# Minibinder mutations against a bacterial BMC domain-containing protein

The target is a BMC domain-containing protein from bacteria.

Target sequence: MAEQALGLVETLGFVGAVEAGDAALKAARVELKGYELATGGLVTVEIVGGVGAVQAAVEAGATAASQVGQLVSKHVIPRPHEELSKILKKQDKATKPPAEAPETHDDLKRMTVPQLRKLARSTKGIGATGRQISDMRKSDLLERIRTARQKG

Starting binder: GRYYLDANNPHIKRFFRIVRKIVKKYGRDKYQENEKKVHKEIAKEAIKMLDENPNPDAEFAKKLAKKGMKSGSDDSYLQAILAYLQKLKN

Backbone model:
């Protein structure tokens, strides 16, 4: 096959990205092309190979990212020849927000309390100290994060 | 800013092996409860690697790693370390 698929696993935090890449390599016959680091601790793992292999690798990578860091997004581009070039050129996309927010309210409900505390601490406009965040219950964390996002 | 890391860079590969070894020691499922310990160990190993080739850029990255080691949960220090490692000769 002359064409390769491109897999993208975006994480919050570098360690999660390393583990996502490791899981991806172990799950299928794929290669890692690289990692894009962006502001706010966002890291995107770039995976290449046959489309079926990349699909499997992206799923395994996403699972590892969910365990170690926070999975922000995953994507498979089956025929990325021109799209891969555009993605690499968009390494400065940090000035353009994603089309969708990384977490919906339902996604937040699935997060553990430690995960929500970490998100709350990194949420601009949260209006709470680290000690206050540590004392919050899950319902309080969800409400505080929702309020901060509406203001922003 | 943004920064691109080549997955085939041997210094990046070496550092990633260290990170994976540390995470494996605790287990992925135990990462969240041990996050500060994991980051402190990563920072210590990064400092050892930076000491292999002392120079002003390595010293700058090392200062950031020491600050990150104290925080234990902020991985912004890793961007500076990785930018330095990416620039090293093969």
């Amino acid at each position: 096959m002359a064409e390769q698929a491109l897999g993208l696993v975006e994480t919050l935090g570098f360690v999660g990205a390393v583990e996502a890449g490791d899981a991806a390599l172990k799950a299928a016959r794929v290669e890692l092309k690289g990692y894009e680091l962006a502001t706010g601790g966002l890291v995107t793992v770039e995976i290449v190979g046959g489309v079926g292999a990349v699909q499997a690798a992206v799923e395994a990578g996403a699972t590892a990212a969910s365990q170690v860091g926070q999975l922000v997004s995953k994507h498979v581009i089956p025929r990325p020849h021109e799209e891969l070039s555009k993605i690499l050129k968009k390494q400065d996309k940090a000035t353009k927000p994603p089309a969708e927010a990384p977490e919906t309210h339902d996604d937040l409900k699935r997060m553990t309390v430690p995960q929500l505390r970490k998100l709350a601490r990194s949420t601009k406009g949260i209006g709470a100290t680290g000690r206050q965040i540590s004392d919050m219950r899950k319902s309080d964390l969800l409400e505080r994060i929702r309020t901060a996002r509406q203001k922003g | 800013g943004r920064y691109y890391l080549d997955a085939n860079n041997p210094h990046i590969k070496r550092f990633f092996r260290i990170v994976r070894k540390i995470v494996k020691k605790y287990g992925r499922d135990k990462y969240q409860e041990n996050e500060k310990k994991v980051h402190k160990e990563i920072a210590k190993e990064a400092i050892k690697m930076l000491d292999e080739n002392p120079n002003p850029d390595a010293e700058f990255a090392k200062k950031l790693a020491k600050k990150g080691m104290k925080s234990g949960s902020d991985d912004s220090y890793l961007q500076a370390i990785l930018a330095y490692l990416q620039k090293l000769k093969n």

Every structure and outcome here is a computed prediction; none was measured.

## 1. Y4F+Y31N

The parent, meaning the best design so far, is initially the starting binder. Its strand residue Tyr4 hydrogen-bonds to target Glu46 and the Lys33 backbone, while Tyr31, in helix 2, rests on target Val15 and Val68. Is this mutant predicted to gain or lose affinity?

Result: It loses a great deal. Phe4 lies against Lys33 and Gly34 without those hydrogen bonds, and Asn31 has no stable contact. Either loss could be responsible.

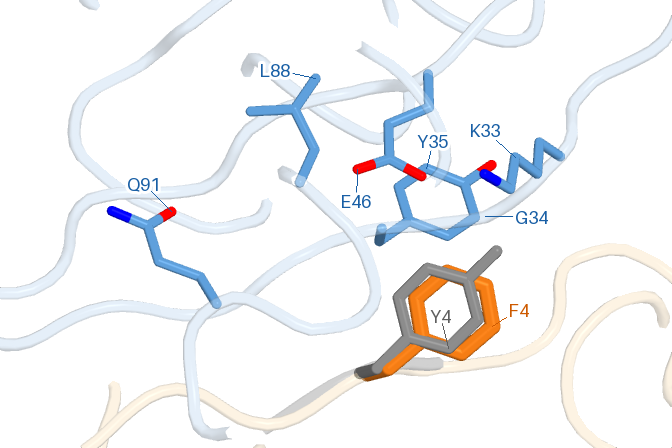
Y4F near target Lys33, Gly34 and Glu46, with the old side chain gray, the new one orange and target residues blue. The close-ups each come from a single predicted structure, whose polar contacts are dashed; the description keeps to bonds found in a majority of the models.

## 2. L5V+F16M+Y31R

The binder's strand residue Leu5 touches target Phe14, Tyr35 and Leu37. Phe16, in helix 1, touches Phe14, Val18 and Tyr35, and Tyr31 covers the target valines. Is the mutant a poorer predicted binder than the parent?

Result: Yes, poorer. The pose moves, Val5 retains only Tyr35, Met16 lets go of Val18, and Arg31 finds no lasting partner. Reduced hydrophobic coverage is the likely cost.

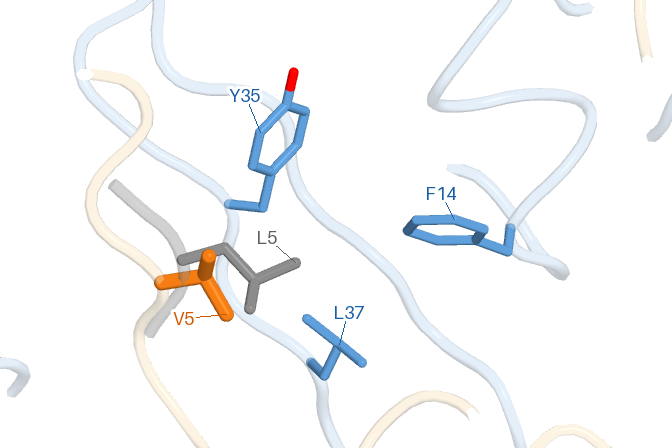
L5V beside target Phe14, Tyr35 and Leu37.

## 3. V23T+D75F

Binder Val23, in helix 1, leans on target Glu19, and loop residue Asp75 hydrogen-bonds to the target's Phe14 backbone. Which is predicted to bind more tightly, mutant or parent?

Result: The parent. In an altered pose, Thr23 still meets Glu19, and Phe75 touches Phe14 and Gly41. The ring cannot supply aspartate's hydrogen bond, which may matter more than the added packing.

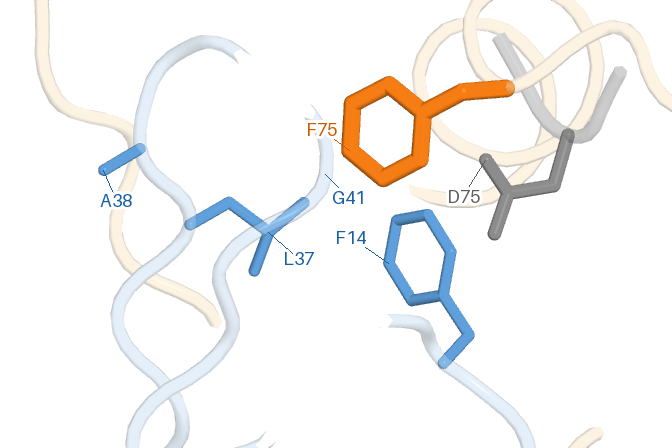
D75F among target Phe14, Leu37, Ala38 and Gly41.

## 4. V19I+R20L+Q79R

Binder Val19 and Arg20, in helix 1, both touch target Val18, and Arg20 forms a salt bridge with Asp22. Gln79, in helix 4, meets target Leu37. What happens to predicted binding with these mutations?

Result: It improves, and this mutant becomes the parent. Ile19 reaches Phe14, Val15 and Val18; Leu20 lies along Val18, Glu19 and Asp22; Arg79 keeps Leu37. Fuller nonpolar contact plausibly outweighs the lost salt bridge, though no mutation is tested alone.

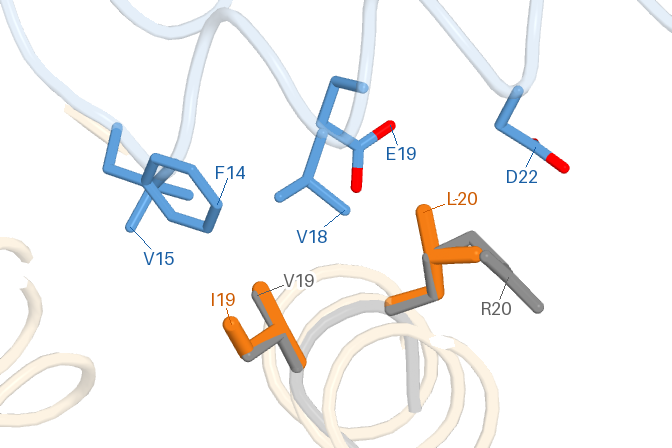
R20L and V19I facing target Phe14, Val15, Val18, Glu19 and Asp22.

## 5. G1P+V23P+L82I

The binder's terminal Gly1 grazes target Leu37 and Thr39, Val23 meets Glu19, and Leu82, in helix 4, meets Phe14. Is predicted binding lower or higher after these mutations?

Result: Much lower. Pro1 remains peripheral, Ile82 keeps Phe14, and Pro23 trades Glu19 for Val68. Proline lacks the backbone NH that a helix needs, so distortion of helix 1 is a reasonable suspect.

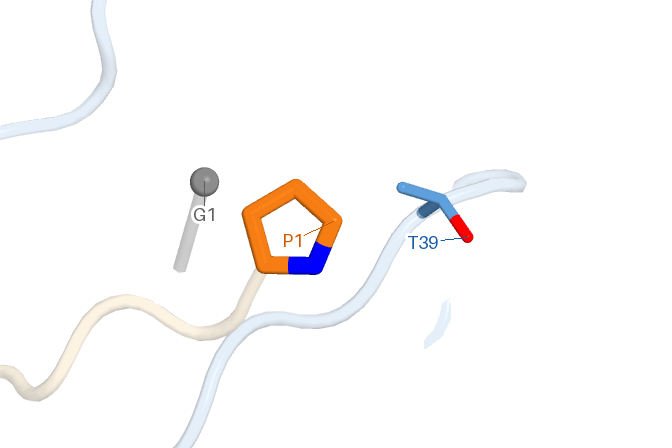
G1P near target Thr39.

## 6. L20V+Q32M+R79S

Binder Leu20 spans target Val18, Glu19 and Asp22. Gln32, in helix 2, skims target residues Gln67 to Gly69, and Arg79 touches Leu37. Might the mutant be expected to bind more poorly?

Result: No; binding should be similar, and the parent stays. Val20 retains only Asp22, while Met32 and Ser79 make glancing contact. These positions seem fairly tolerant, hinting that Ile19 mattered in the earlier gain.

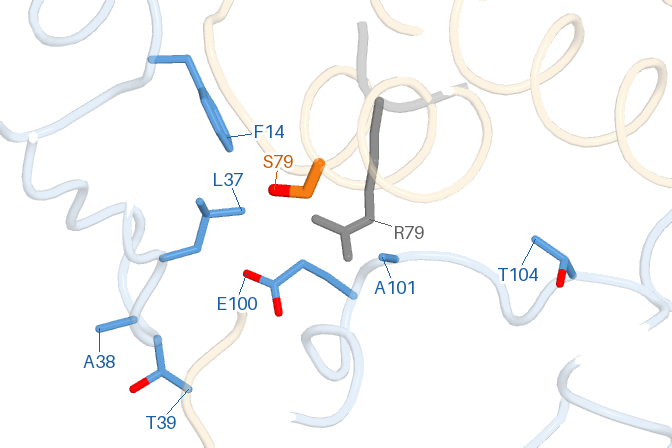
R79S near target Phe14, Leu37 and Ala101.

## 7. Y4E+L5K+L82I

Binder Tyr4 contacts target Gly34 and the Lys33 backbone. Leu5 pairs its backbone with Tyr35 and nestles against Phe14 and Leu37, while Leu82 also touches Phe14. Does the mutant gain or lose predicted affinity?

Result: It loses heavily. Ile82 keeps Phe14, but Glu4 only brushes Tyr35, Lys5 disengages, and the binder moves, losing its strand pairing. Lysine probably suits this greasy patch badly, and nearby target glutamates may repel Glu4.

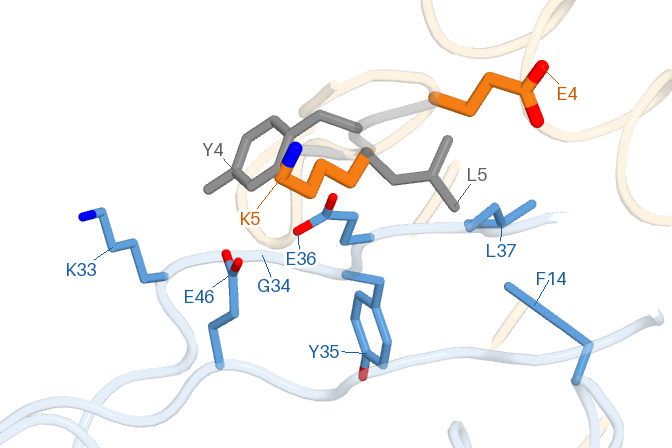
L5K and Y4E alongside target Phe14, Lys33 to Leu37, and Glu46.

## 8. G1Q+Y31T+R79Y

Binder Gly1 sits loosely by target Thr39, Tyr31 covers Val15 and Val68, and Arg79 meets Leu37. Is this mutant a poorer predicted binder than the parent?

Result: Yes, far poorer. The pose changes, Gln1 makes only faint contacts, Tyr79 keeps Leu37, and Thr31 loses the valines. Every replacement of Tyr31 has vacated this patch in a weaker mutant, suggesting that the ring matters.

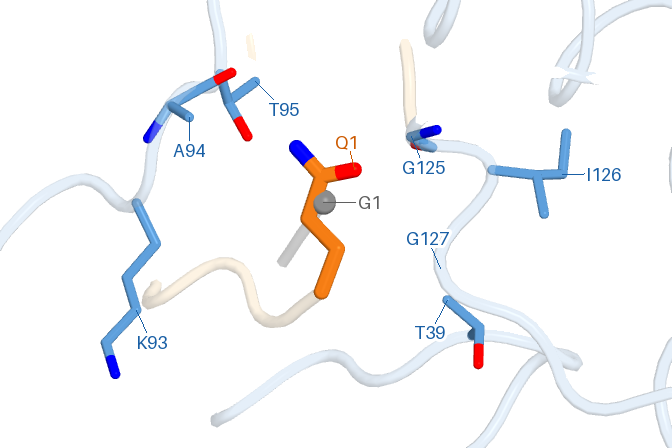
G1Q near target Thr39, Lys93 and Ala94.

## 9. Y4R+F16A

Binder Tyr4 contacts target Gly34 and the Lys33 backbone, and Phe16 lies against target Phe14, Val18 and Tyr35. Comparing mutant and parent, which should bind more tightly?

Result: The mutant, which becomes the parent. Arg4 lies along Glu36 and forms a salt bridge with Glu46. Ala16 touches only Val18, while binder Ile12 now reaches Tyr35. Charge matching and repacking around the smaller side chain may both help.

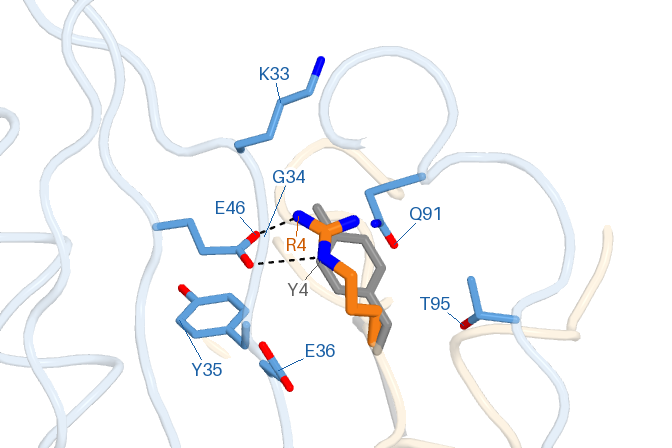
Y4R beside target Lys33, Gly34, Glu36 and Glu46.

## 10. A7V+L20I+R28K

Binder loop residue Ala7 bonds to the target's Lys33 backbone, and Leu20 spans Val18, Glu19 and Asp22. Arg28, in another loop, pairs with target Glu19, hydrogen-bonds to Gln67 and touches Ala64 and Val68. What happens to modelled binding?

Result: It weakens, and the binder shifts. Val7 loses the backbone bond, Ile20 loses Glu19, and Lys28 keeps only its packing against Gln67 and Val68. Lysine probably cannot reproduce arginine's network, and valine may crowd the target strand.

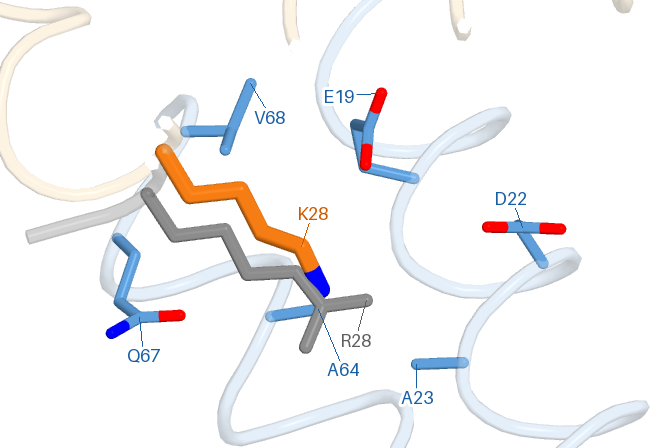
R28K among target Glu19, Ala64, Gln67 and Val68.

## 11. R2Q+F60Y+L82I

Binder Arg2, just before the strand, forms a salt bridge with target Glu36 and touches Ala38. Phe60, in helix 3, has no regular target partner, and Leu82 meets Phe14. Is predicted binding lower or higher afterward?

Result: Lower, with a changed pose. Gln2 hydrogen-bonds to Glu36, Tyr60 reaches Pro102, and Ile82 adds Leu37. Losing the charge pair may explain the decline, although Ile82 has also appeared only in weaker mutants.

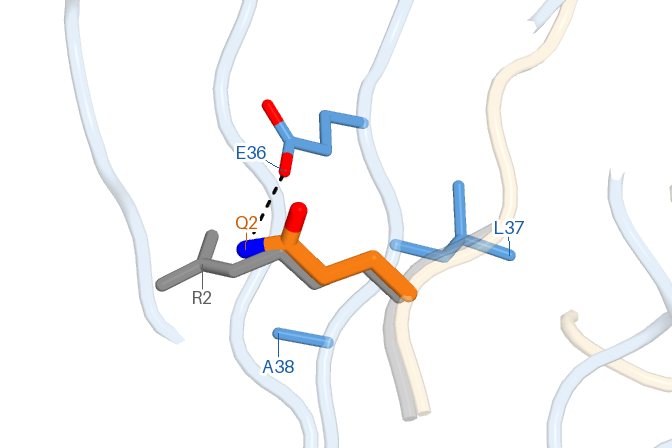
R2Q near target Glu36, Leu37 and Ala38.

## 12. Y3Q+L20H+D29E

The binder's strand residue Tyr3 touches target Leu37 and pairs with its backbone. Leu20 spans target Val18, Glu19 and Asp22, and loop residue Asp29 grazes Gln67. Might poorer binding be expected?

Result: No; it should be about the same, so the parent is kept. Gln3 preserves the backbone bond, His20 loses Val18 but hydrogen-bonds to Glu19, and Glu29 stays marginal. Position 3 seems to contribute mainly through its backbone.

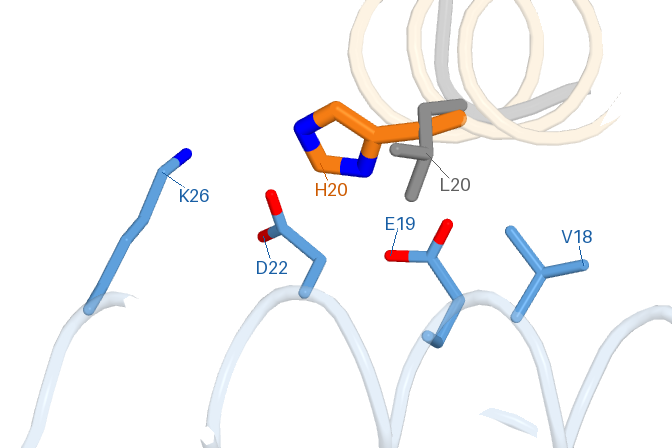
L20H facing target Val18, Glu19 and Asp22.

## 13. G1T+L20Y+R79I

Binder Gly1 skims target Leu37 to Thr39, and Leu20 rests on Val18, Glu19 and Asp22. Arg79 touches target Leu37 and bonds to the Ala38 backbone. Is affinity predicted to be gained or lost?

Result: Lost. Thr1 stays peripheral, Tyr20 touches Asp22 and hydrogen-bonds to Lys26, and Ile79 turns to Pro98. Positions 20 and 79 have shed contacts harmlessly before, so the accompanying pose change may be the better explanation.

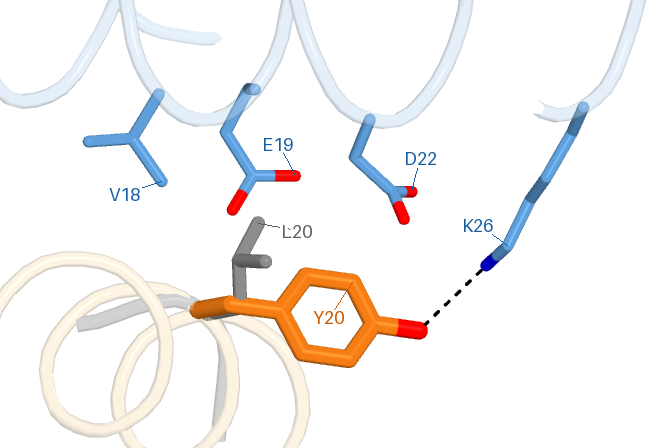
L20Y near target Val18, Glu19, Asp22 and Lys26.

## 14. A7T+V23T+R28K

Binder Ala7 pairs with the target's Lys33 backbone, Val23 touches Glu19, and Arg28 links Glu19 with Ala64, Gln67 and Val68. Is the mutant a poorer predicted binder?

Result: Yes, and it sits differently. Thr7 bonds to the Leu32 backbone instead, Thr23 hydrogen-bonds to Glu19, and Lys28 keeps the salt bridge but loses Ala64 and Gln67. Charge alone may not replace Arg28, though branching at position 7 is again suspect.

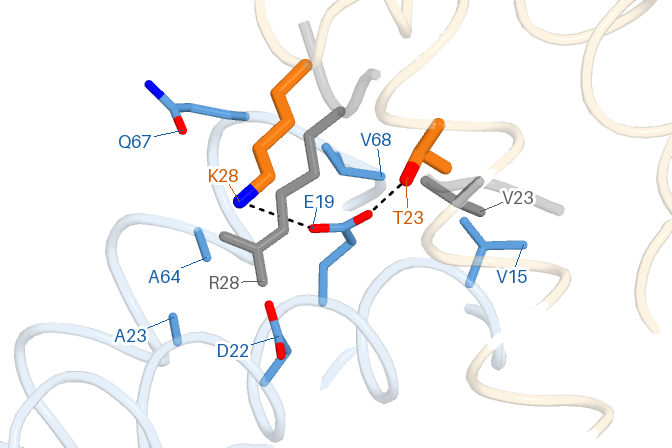
R28K and V23T around target Glu19, Ala64, Gln67 and Val68.

## 15. I12P+L78F

Binder Ile12, in helix 1, rests on target Tyr35, while Leu78, in helix 4, only brushes Phe14. Which is expected to bind more tightly, mutant or parent?

Result: The parent, by a wide margin. Pro12 leaves Tyr35. Phe78 gains Phe14 and Val15, but binder Asp75 loses its hydrogen bond to Phe14. Proline may disturb the helix, or the new ring may crowd its surroundings.

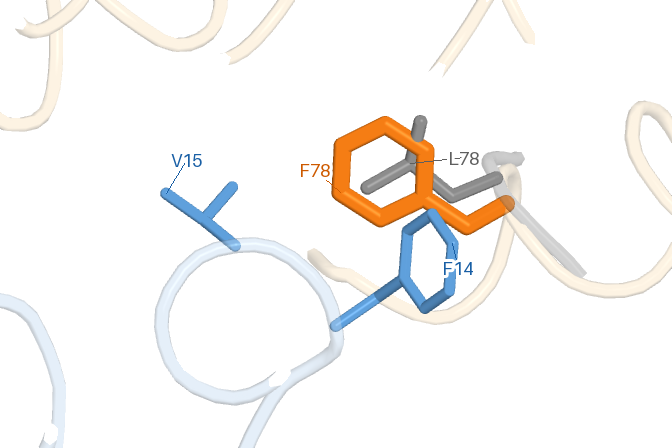
L78F against target Phe14 and Val15.

## 16. I19Y+A80L

Binder Ile19 fits among target Phe14, Val15 and Val18, whereas Ala80, in helix 4, makes no persistent target contact. What do these mutations do to predicted binding?

Result: It becomes much weaker. Tyr19 loses Val18, Leu80 reaches target Glu100 and Ala101, and the binder is displaced. Tyrosine is probably too bulky for a site that accommodates valine or isoleucine.

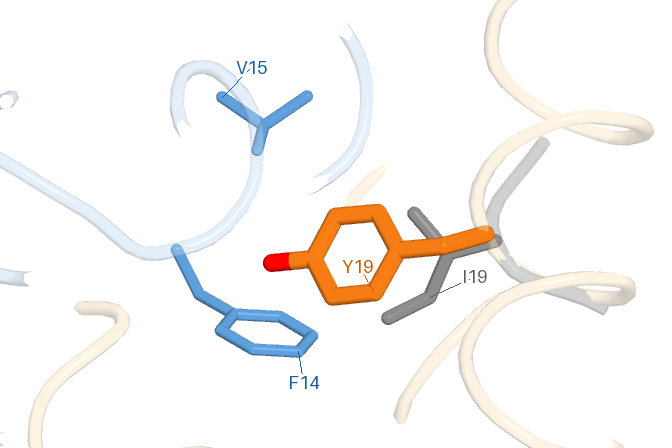
I19Y beside target Phe14 and Val15.

## 17. A16E+L78Y

Binder Ala16 touches target Val18, and Leu78 lightly meets Phe14. Is computed binding lower or higher with these mutations?

Result: Lower, despite added contacts. Glu16 hydrogen-bonds to Tyr35 and Tyr78 covers Phe14 and Val15, but the pose moves and binder Ile12 loses Tyr35. Burying a charge could be costly, as could another ring at position 78.

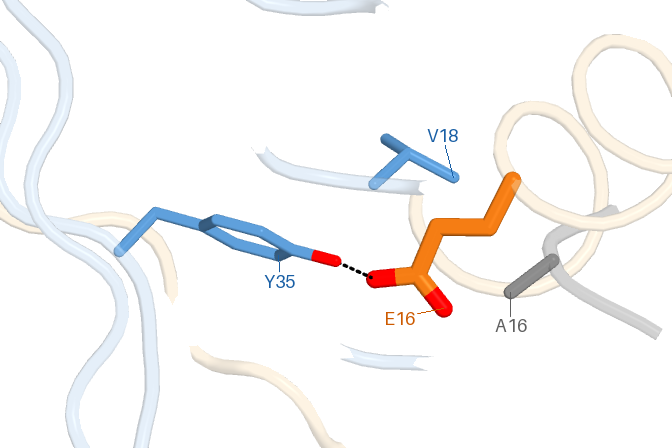
A16E near target Val18 and Tyr35.

## 18. L5D+D29E

Binder Leu5 contacts target Phe14, Tyr35 and Leu37 and pairs with the Tyr35 backbone, while Asp29 skims Gln67. Might this mutant be expected to bind more poorly?

Result: Yes, poorer binding is expected. Asp5 merely grazes Leu32 and Lys33, binder Asp6 now bonds to the target strand, and Arg2 loses Glu36. Glu29 remains marginal and was tolerated earlier, so the likely cause is a charge replacing a hydrophobic anchor, letting the strand slip.

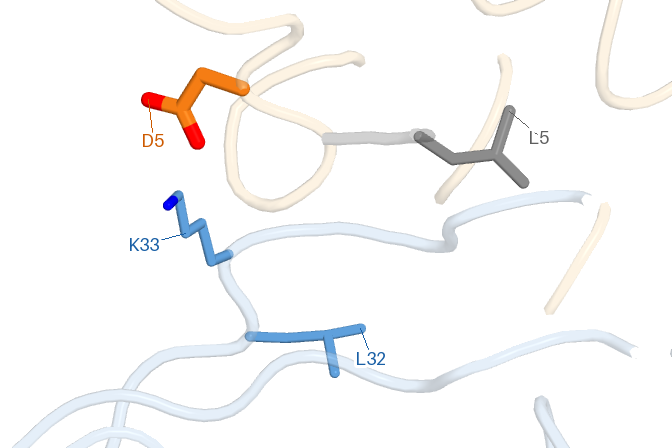
L5D near target Leu32 and Lys33.

## What this target wants from a binder

The best design is mutant 9, carrying Y4R+F16A+V19I+R20L+Q79R. Its modelled interface is confident, and it is predicted to bind better than the starting design.

Best design: GRYRLDANNPHIKRFARIILKIVKKYGRDKYQENEKKVHKEIAKEAIKMLDENPNPDAEFAKKLAKKGMKSGSDDSYLRAILAYLQKLKN

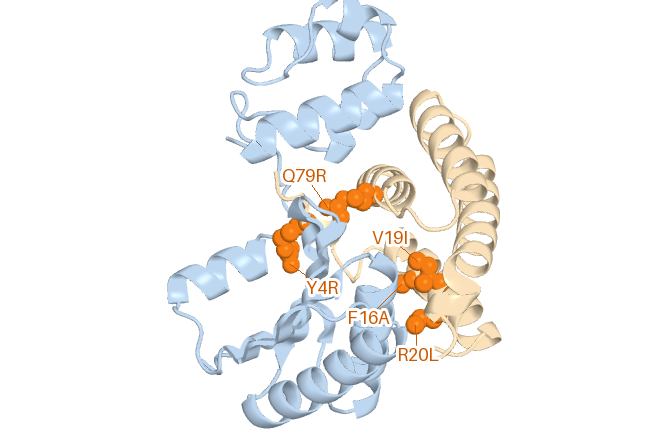
The whole final complex, with the target pale blue, the binder pale orange and side chains that differ from the start as orange spheres.

Mutations always came in groups, so preferences at single positions are inferences. The predictions favor a binder strand paired with target Lys33 to Leu37, with Leu5 as its hydrophobic anchor and a small Ala7 following it. Arginines at binder positions 2 and 4 complement target Glu36 and Glu46.

Against target Phe14, Val15, Val18 and Tyr35, they favor compact nonpolar side chains: binder Ile12, Ala16, Ile19 and Leu82. They also favor keeping Tyr31 over target Val15 and Val68, Arg28 between target Glu19 and Gln67, and Asp75 at the target's Phe14 backbone. Binder positions 3, 20, 29, 32 and 79 appear to accept some variation.

The predictions disfavor charges at binder position 5, glutamate at 4 or 16, branched side chains at 7, prolines in helix 1, and aromatic rings at 19, 75 or 78. Extra contacts seem to help little when they displace the existing ones.